A proline set within a helix marks the middle of the binding site on this target, a polyketide cyclase/dehydrase from Actinomycetes. Its ring lies among alanine, glycine, leucine and valine residues, forming a largely nonpolar surface bordered by strands and loops. The binder is a 63-residue miniprotein with two helices joined by a loop. All structures and binding outcomes described here are computed predictions, with no measurements behind them.

Target sequence: MTTLTLHATGPVAPAEAWDRYLHPARWSSWAPQILGVDTAADRITQGVTGRVRGPLGVTVPFVVDEVDDGSRRWRWTVQVGPARMTLLHWVTSGPDGGTTTGLRVRGPLPLAAGYAPAALVALHGLVRS

Starting binder sequence: SIDEQIAGMEKFQKRMLRKALKIRREDPLWSKEEIEEFEKFFKELRKPFLELLRIILEIQAAQ

Structure prediction before any mutation:
Amino acid sequence: MTTLTLHATGPVAPAEAWDRYLHPARWSSWAPQILGVDTAADRITQGVTGRVRGPLGVTVPFVVDEVDDGSRRWRWTVQVGPARMTLLHWVTSGPDGGTTTGLRVRGPLPLAAGYAPAALVALHGLVRS
Amino acid sequence: SIDEQIAGMEKFQKRMLRKALKIRREDPLWSKEEIEEFEKFFKELRKPFLELLRIILEIQAAQ
């Protein structure tokens, strides 16, 4: 098990960046690894489940572990075949009314490392699109 | 086929690494040396990642 931490800074306001995390229907608009999300929920809350549709036919079941609107952090666990990753996201203020967003990935090293480049592109898109 | 899916995922992963490196080069918080280490790390881990992905795809194909 390993932990990788990623961050991105951009001009998107913190409330908008947070909204982009809260709504699974928006995830495909900023995350290149997410083609869609199958879930009954409009907004993430603790206990929401679903499946992320990834590229090349990969599907990934998930559960939302925690959502804290006050601190603008949330955590979810994804099942990638026999392995799991736990993903902690947060939003903080950045320069000039913008946002710094962070992601901590906990999981098996090959999985986390294989995911991390796409995750960085996604974080960048979240705060700059 | 699974072989075609793995080849496509390798292409996708390579494209993501190129984009991530461009982002890092534009970020004043990262030195040139840190960016080179980032690239080396993820290139070295590509094969183990794709081996894991093959297992995932085999499980999904078995229903």

The proline is target P117, and binder residues M16, L17, A20 and F42 gather around it. The binder's first helix runs from the target loop at P55 and L56 to L120, V121 and H124. Its second helix returns past target L109 to G114 and ends near V58, T59 and V80 to P82. Each design below modifies the working design, meaning the best one so far, and is compared with it.

The first design makes the substitution F49Y in the binder's second helix, where the phenylalanine rests against target P110, L111 and G114. Predicted binding is essentially unchanged. Tyrosine touches the same residues, suggesting that the ring does the work and the hydroxyl adds little. F49 stays.

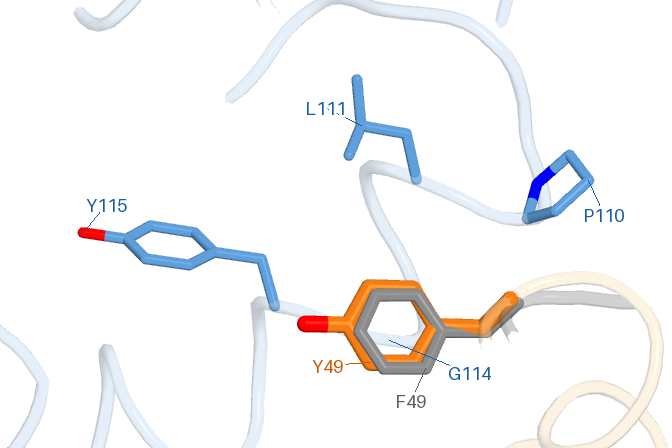
F49Y beside target P110, L111, G114 and Y115, with the old side chain in gray, the new one in orange and the target residues in blue. Each close-up shows one of several predicted models, with close polar atoms joined by dashes; only those that persist from model to model count as bonds in the text.

F49Q replaces the same ring with a flexible polar amide. This time predicted binding is reduced. Glutamine still reaches target P110 and G114 but loses L111, and new contacts elsewhere, with target H7 and L4, do not make up the difference. The likely cost is poorer nonpolar packing, and the substitution is dropped.

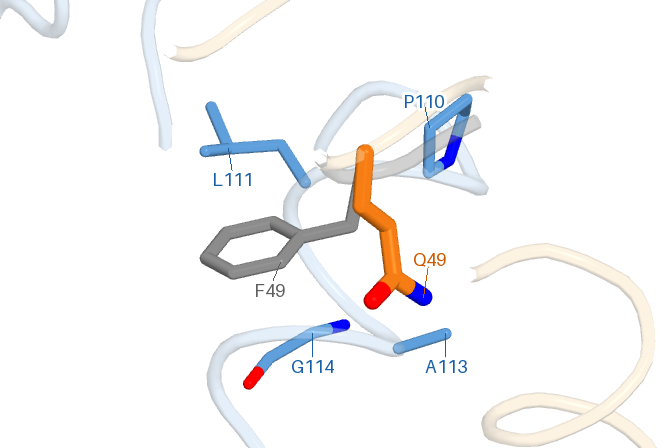
F49Q with target P110, L111, A113 and G114.

F49H puts a smaller, more polar aromatic ring on that patch, and predicted binding stays about level. Histidine keeps the contacts with target P110, L111 and G114. A flat ring that reaches L111 therefore seems to matter more than strong hydrophobicity. The starting sequence remains the working design.

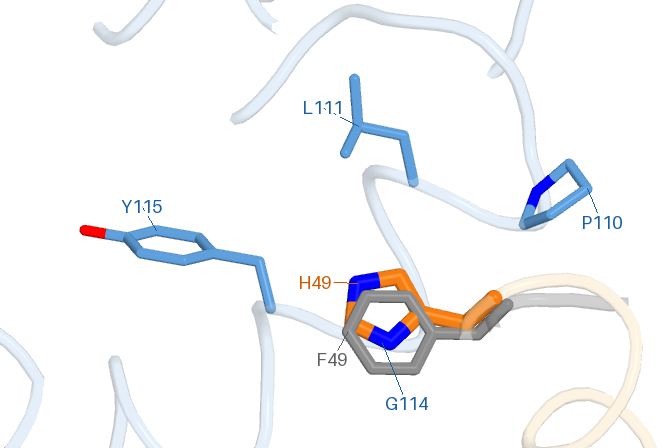
F49H with target P110, L111, G114 and Y115.

The next design pairs I23W with W30Q. Binder I23, in the first helix, lies against target L120, V121 and H124, while W30, in the loop, only grazes target H7. The pair reduces predicted binding and is set aside. W23 touches H124 alone, Q30 remains marginal, and binder I55 loses target P82. The indole may be too bulky to sit where isoleucine does, although the two substitutions cannot be judged separately.

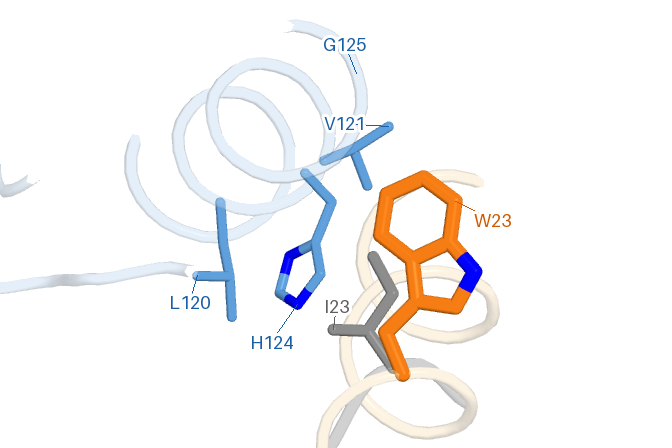
I23W with target L120, V121, H124 and G125.

L45Q changes a second-helix leucine that contacts target L109 and A113. Predicted binding is improved. Glutamine keeps both neighbors, and binder F41 gains a contact with target L4. The contacts at position 45 do not explain the gain, but the position may be partly exposed, so that an amide can face water while its methylene groups cover the target. Q45 enters the working design.

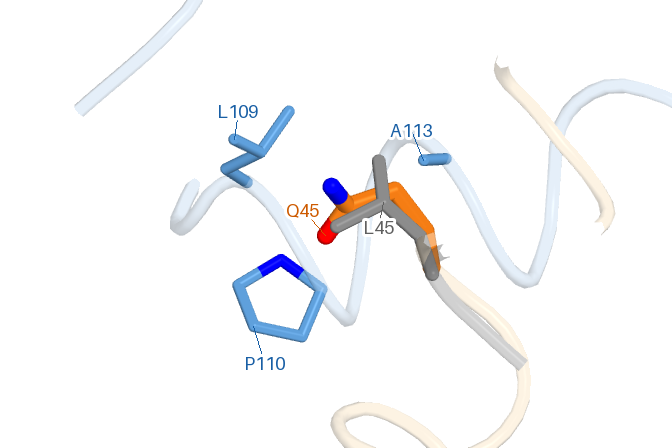
L45Q with target L109, P110 and A113.

I23L and Q45M are then made together. In the working design, I23 touches target V121 and H124, and Q45 touches L109 and A113. The result is reduced predicted binding. Both new side chains keep those partners, but binder F41 loses target L4. A penalty for a nonpolar residue at 45 would agree with the previous design, though altered branching at 23 could also contribute. Neither is kept.

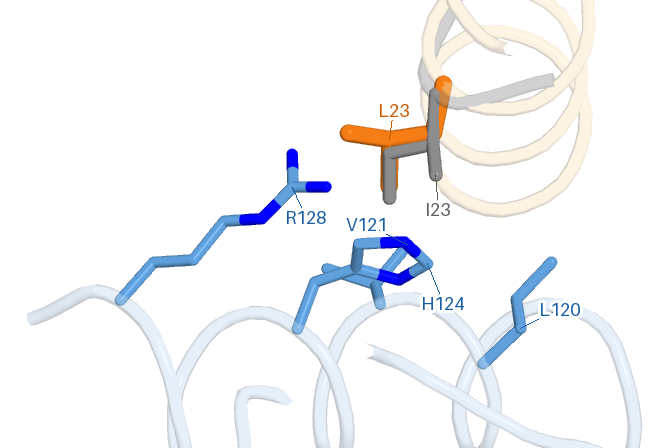
I23L with target L120, V121, H124 and R128.

A20Q lengthens a first-helix side chain whose methyl group sits on target P117. Predicted binding is sharply reduced. The glutamine contacts target L120 instead of the proline, while binder I23 loses V121 and binder R24 loses L120. The two helices probably approach too closely here to admit a long side chain without disturbing its neighbors. A20 is retained.

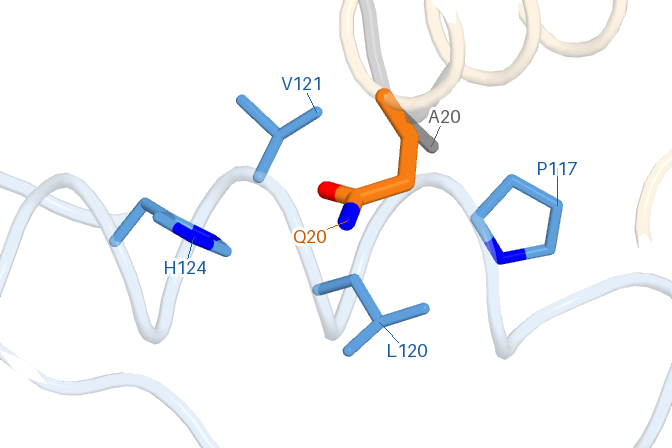
A20Q with target P117, L120, V121 and H124.

F49V exchanges the ring lying on target P110, L111 and G114 for a short, branched hydrocarbon. It reduces predicted binding, so phenylalanine stays. Like glutamine, valine holds P110 and G114 but misses L111. Because a polar and a nonpolar replacement share this loss while the aromatic ones avoid it, reach and shape are the likely requirements. Valine's modest helix propensity may add to the cost.

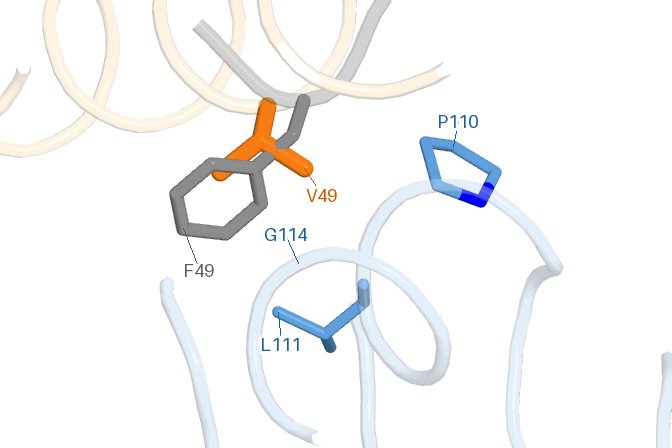
F49V with target P110, L111 and G114.

Another design combines Q45L, at the contact with target L109 and A113, with P48Y, which replaces a second-helix proline resting on target P110. Predicted binding is reduced, and both are discarded. The new residues have the same partners as the old, but binder F41 again loses target L4. Since leucine has already fared worse than glutamine at 45, that reversal could account for the result, leaving the tyrosine's effect uncertain.

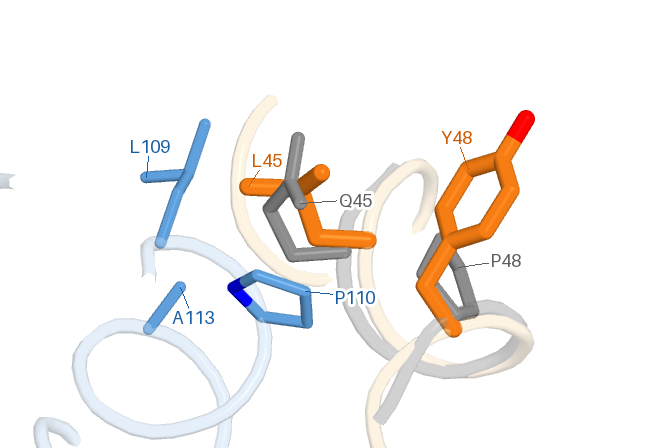
Q45L and P48Y with target L109, P110 and A113.

L17Y enlarges a first-helix residue that leans on target P117. There is little change in predicted binding. Tyrosine still meets the proline, and the surrounding contacts shift: binder A20 and I23 gain target L120 and binder W30 gains L6, whereas binder F41 loses A113 and F42 loses A113 and A116. These changes may offset one another. L17 stays.

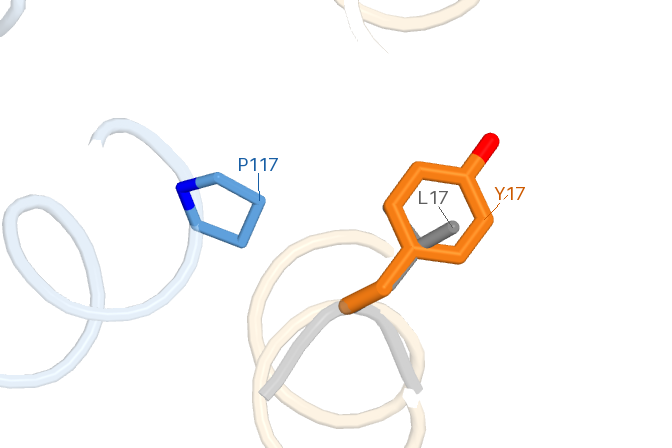
L17Y with target P117.

A61E introduces a negative charge near the binder's C terminus, where alanine has no consistent contact with the target. Predicted binding is effectively unchanged. Glutamate finds no lasting partner either, as would be expected of a position facing solvent, and it is not adopted.

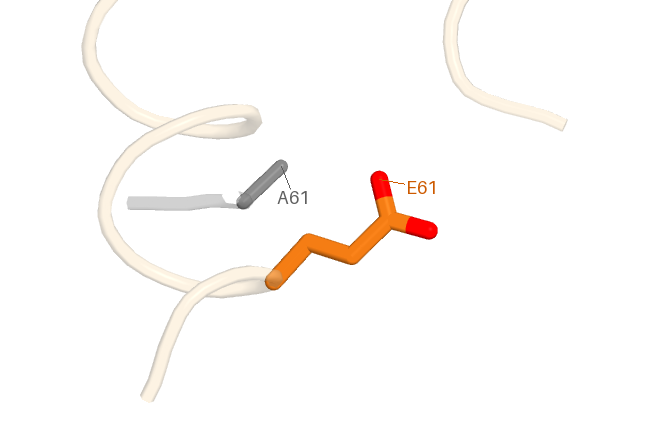
A61E, with no target residue near enough to be drawn.

I56H alters a residue late in the second helix, where isoleucine touches target V80. This substitution improves predicted binding. Histidine lies against V80 and G81 and forms hydrogen bonds to the backbone of target T59 and G81. Binder M9 also gains target V58, and binder L52 gains V80 and A83. The imidazole probably helps by satisfying backbone polar groups, which a hydrocarbon cannot do, while preserving the packing. H56 joins Q45 in the working design.

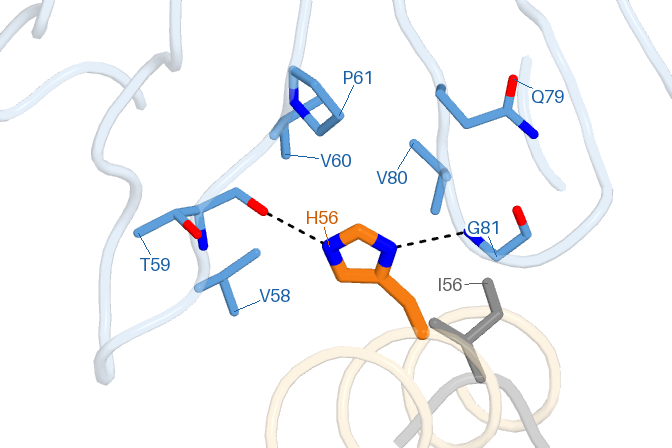
I56H with target V58, T59, V60, P61, Q79, V80 and G81.

In the first helix, M9L replaces a methionine that covers target P55, L56 and V58. Predicted binding holds roughly steady. Leucine covers the same residues, so this nonpolar patch does not appear to need methionine's sulfur or flexibility. The working design keeps M9.

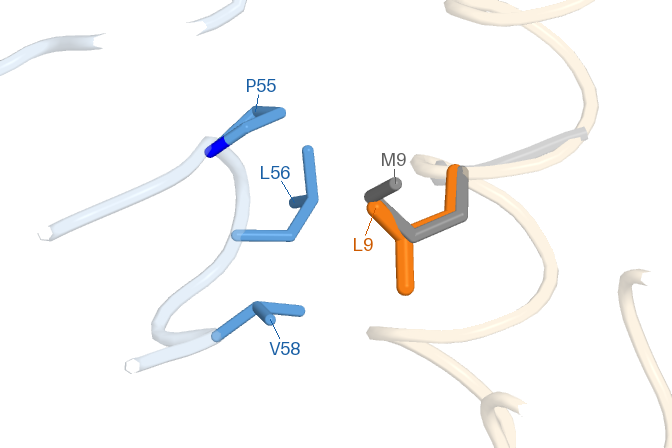
M9L with target P55, L56 and V58.

Q45N shortens the amide side chain beside target L109 and A113, leaving predicted binding about the same. Asparagine keeps both contacts and adds P110. Among other shifts, binder F38 gains target A116 and P117 as binder F42 loses A113 and A116. Either amide seems to serve, which supports a preference for polarity here. Q45 remains.

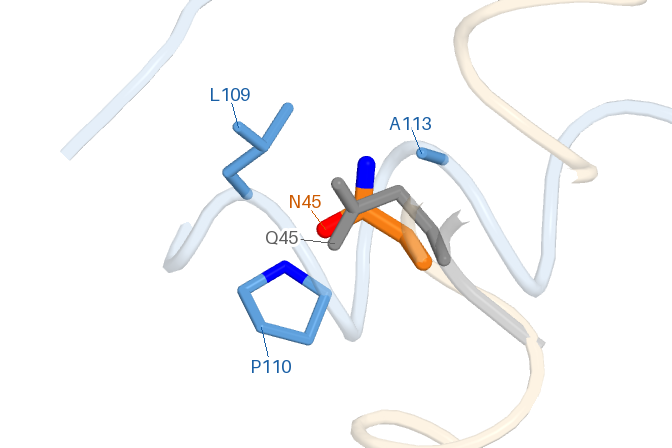
Q45N with target L109, P110 and A113.

Q13N and L52I change one residue in each helix. Binder Q13 forms a hydrogen bond to the backbone of target G114, and L52 nestles among target V80, P82, A83 and L111. Together they leave predicted binding nearly unchanged. N13 preserves the hydrogen bond, while I52 now touches only P110 and L111, and binder I55 picks up P82. The packing seems to be redistributed without net benefit, and neither substitution is carried forward.

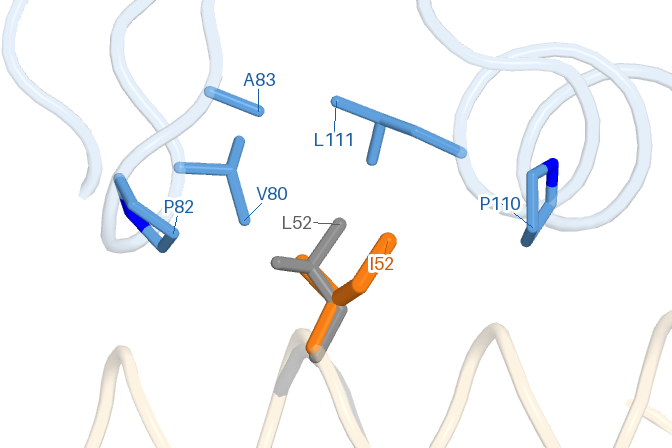
L52I with target V80, P82, A83, P110 and L111.

Q13L removes the amide that bonds to target G114. Predicted binding is again about the same. Leucine only brushes G114, while binder Q5 gains packing against target L56 and binder M9 loses V58. The hydrogen bond thus appears to be worth little, perhaps because water is an equally good partner. Q13 is left in place.

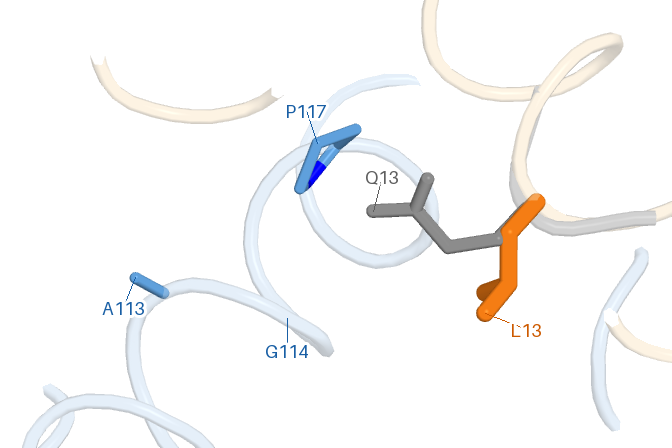
Q13L with target A113, G114 and P117.

M9W brings a large aromatic side chain to the methionine's site on target P55, L56 and V58. No appreciable change in predicted binding follows. Tryptophan keeps those contacts and adds a hydrogen bond to the P55 backbone, and binder L53 gains V58. The contacts do not explain why these additions bring no gain, but the site seems to accept hydrophobic residues of quite different sizes. M9 stays.

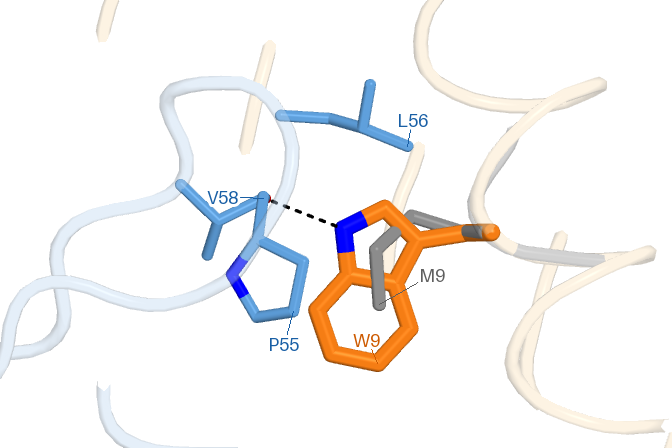
M9W with target P55, L56 and V58.

Q45N is next combined with L52I, changing the glutamine on target L109 and A113 and the leucine among V80, P82, A83 and L111. Predicted binding is essentially unchanged. N45 adds P110, and I52 keeps V80 and L111 while trading P82 and A83 for P110. Both substitutions preserve the chemical character of their positions, which probably explains the tolerance. Neither is adopted.

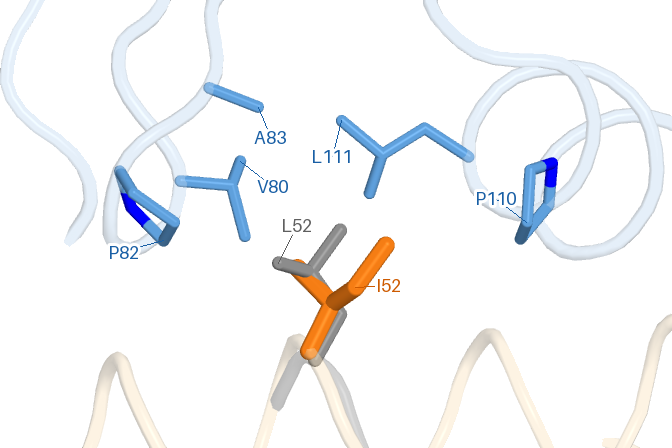
L52I with target V80, P82, A83, P110 and L111.

R24M and F41L lie on either side of the binder's loop. R24 contacts target L120, and F41 contacts target L4, L109 and A113. With this pair, predicted binding is improved. M24 and L41 keep the same partners, but binder W30 now rests on target L6 and forms a hydrogen bond to the backbone of H7. Binder A20 gains L120, while binder F42 loses A113 and A116. An uncharged methionine may suit L120 better, and the smaller leucine may let the loop settle against the target strand, but neither substitution can be credited alone. Both are carried forward.

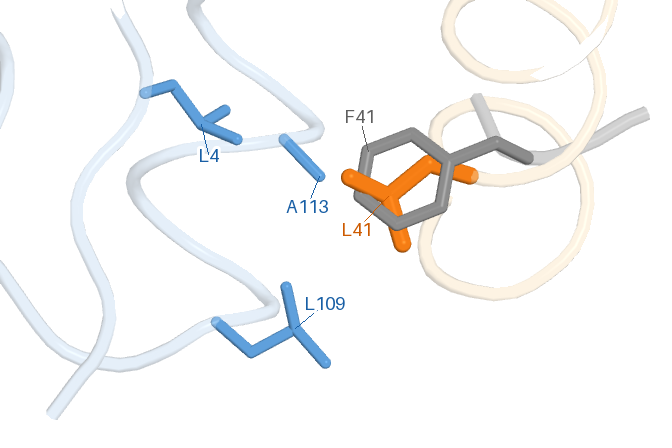
F41L with target L4, L109 and A113.

This design is the best overall. It carries R24M, F41L, L45Q and I56H, its predicted binding is greatly improved over the start, and its interface is modelled with confidence.

Final binder sequence: SIDEQIAGMEKFQKRMLRKALKIMREDPLWSKEEIEEFEKLFKEQRKPFLELLRIHLEIQAAQ

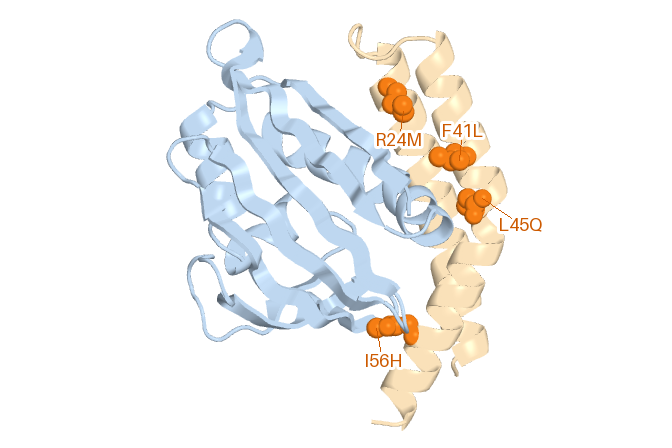
The final complex, with the target in pale blue, the binder in pale orange and the side chains that differ from the start as orange spheres.

The predictions favor a binder that fits closely around target P117 and its helix. Binder M16, L17, A20, F38 and F42 surround the proline, with F12 extending the nonpolar surface to target P32, Q33 and P55, although of these only positions 17 and 20 are varied here. Position 20 appears to need a small side chain, and position 49 an aromatic ring that reaches target L111. Isoleucine is the safest choice seen at 23, and methionine at 24 with leucine at 41 is favored as a pair.

Polar side chains are favored at particular places: an amide at binder position 45, and a histidine at 56 that can bond to the backbone of target T59 and G81. Other hydrogen bonds matter less, since adding one at position 9 or removing one at 13 leaves predicted binding much the same. Positions 17, 52 and 61 also tolerate the replacements examined. The predictions argue most strongly against a long side chain at 20, then against losing the ring at 49 or placing leucine at 45, and, less certainly, against methionine at 45 or a bulky residue at 23 combined with the loss of W30.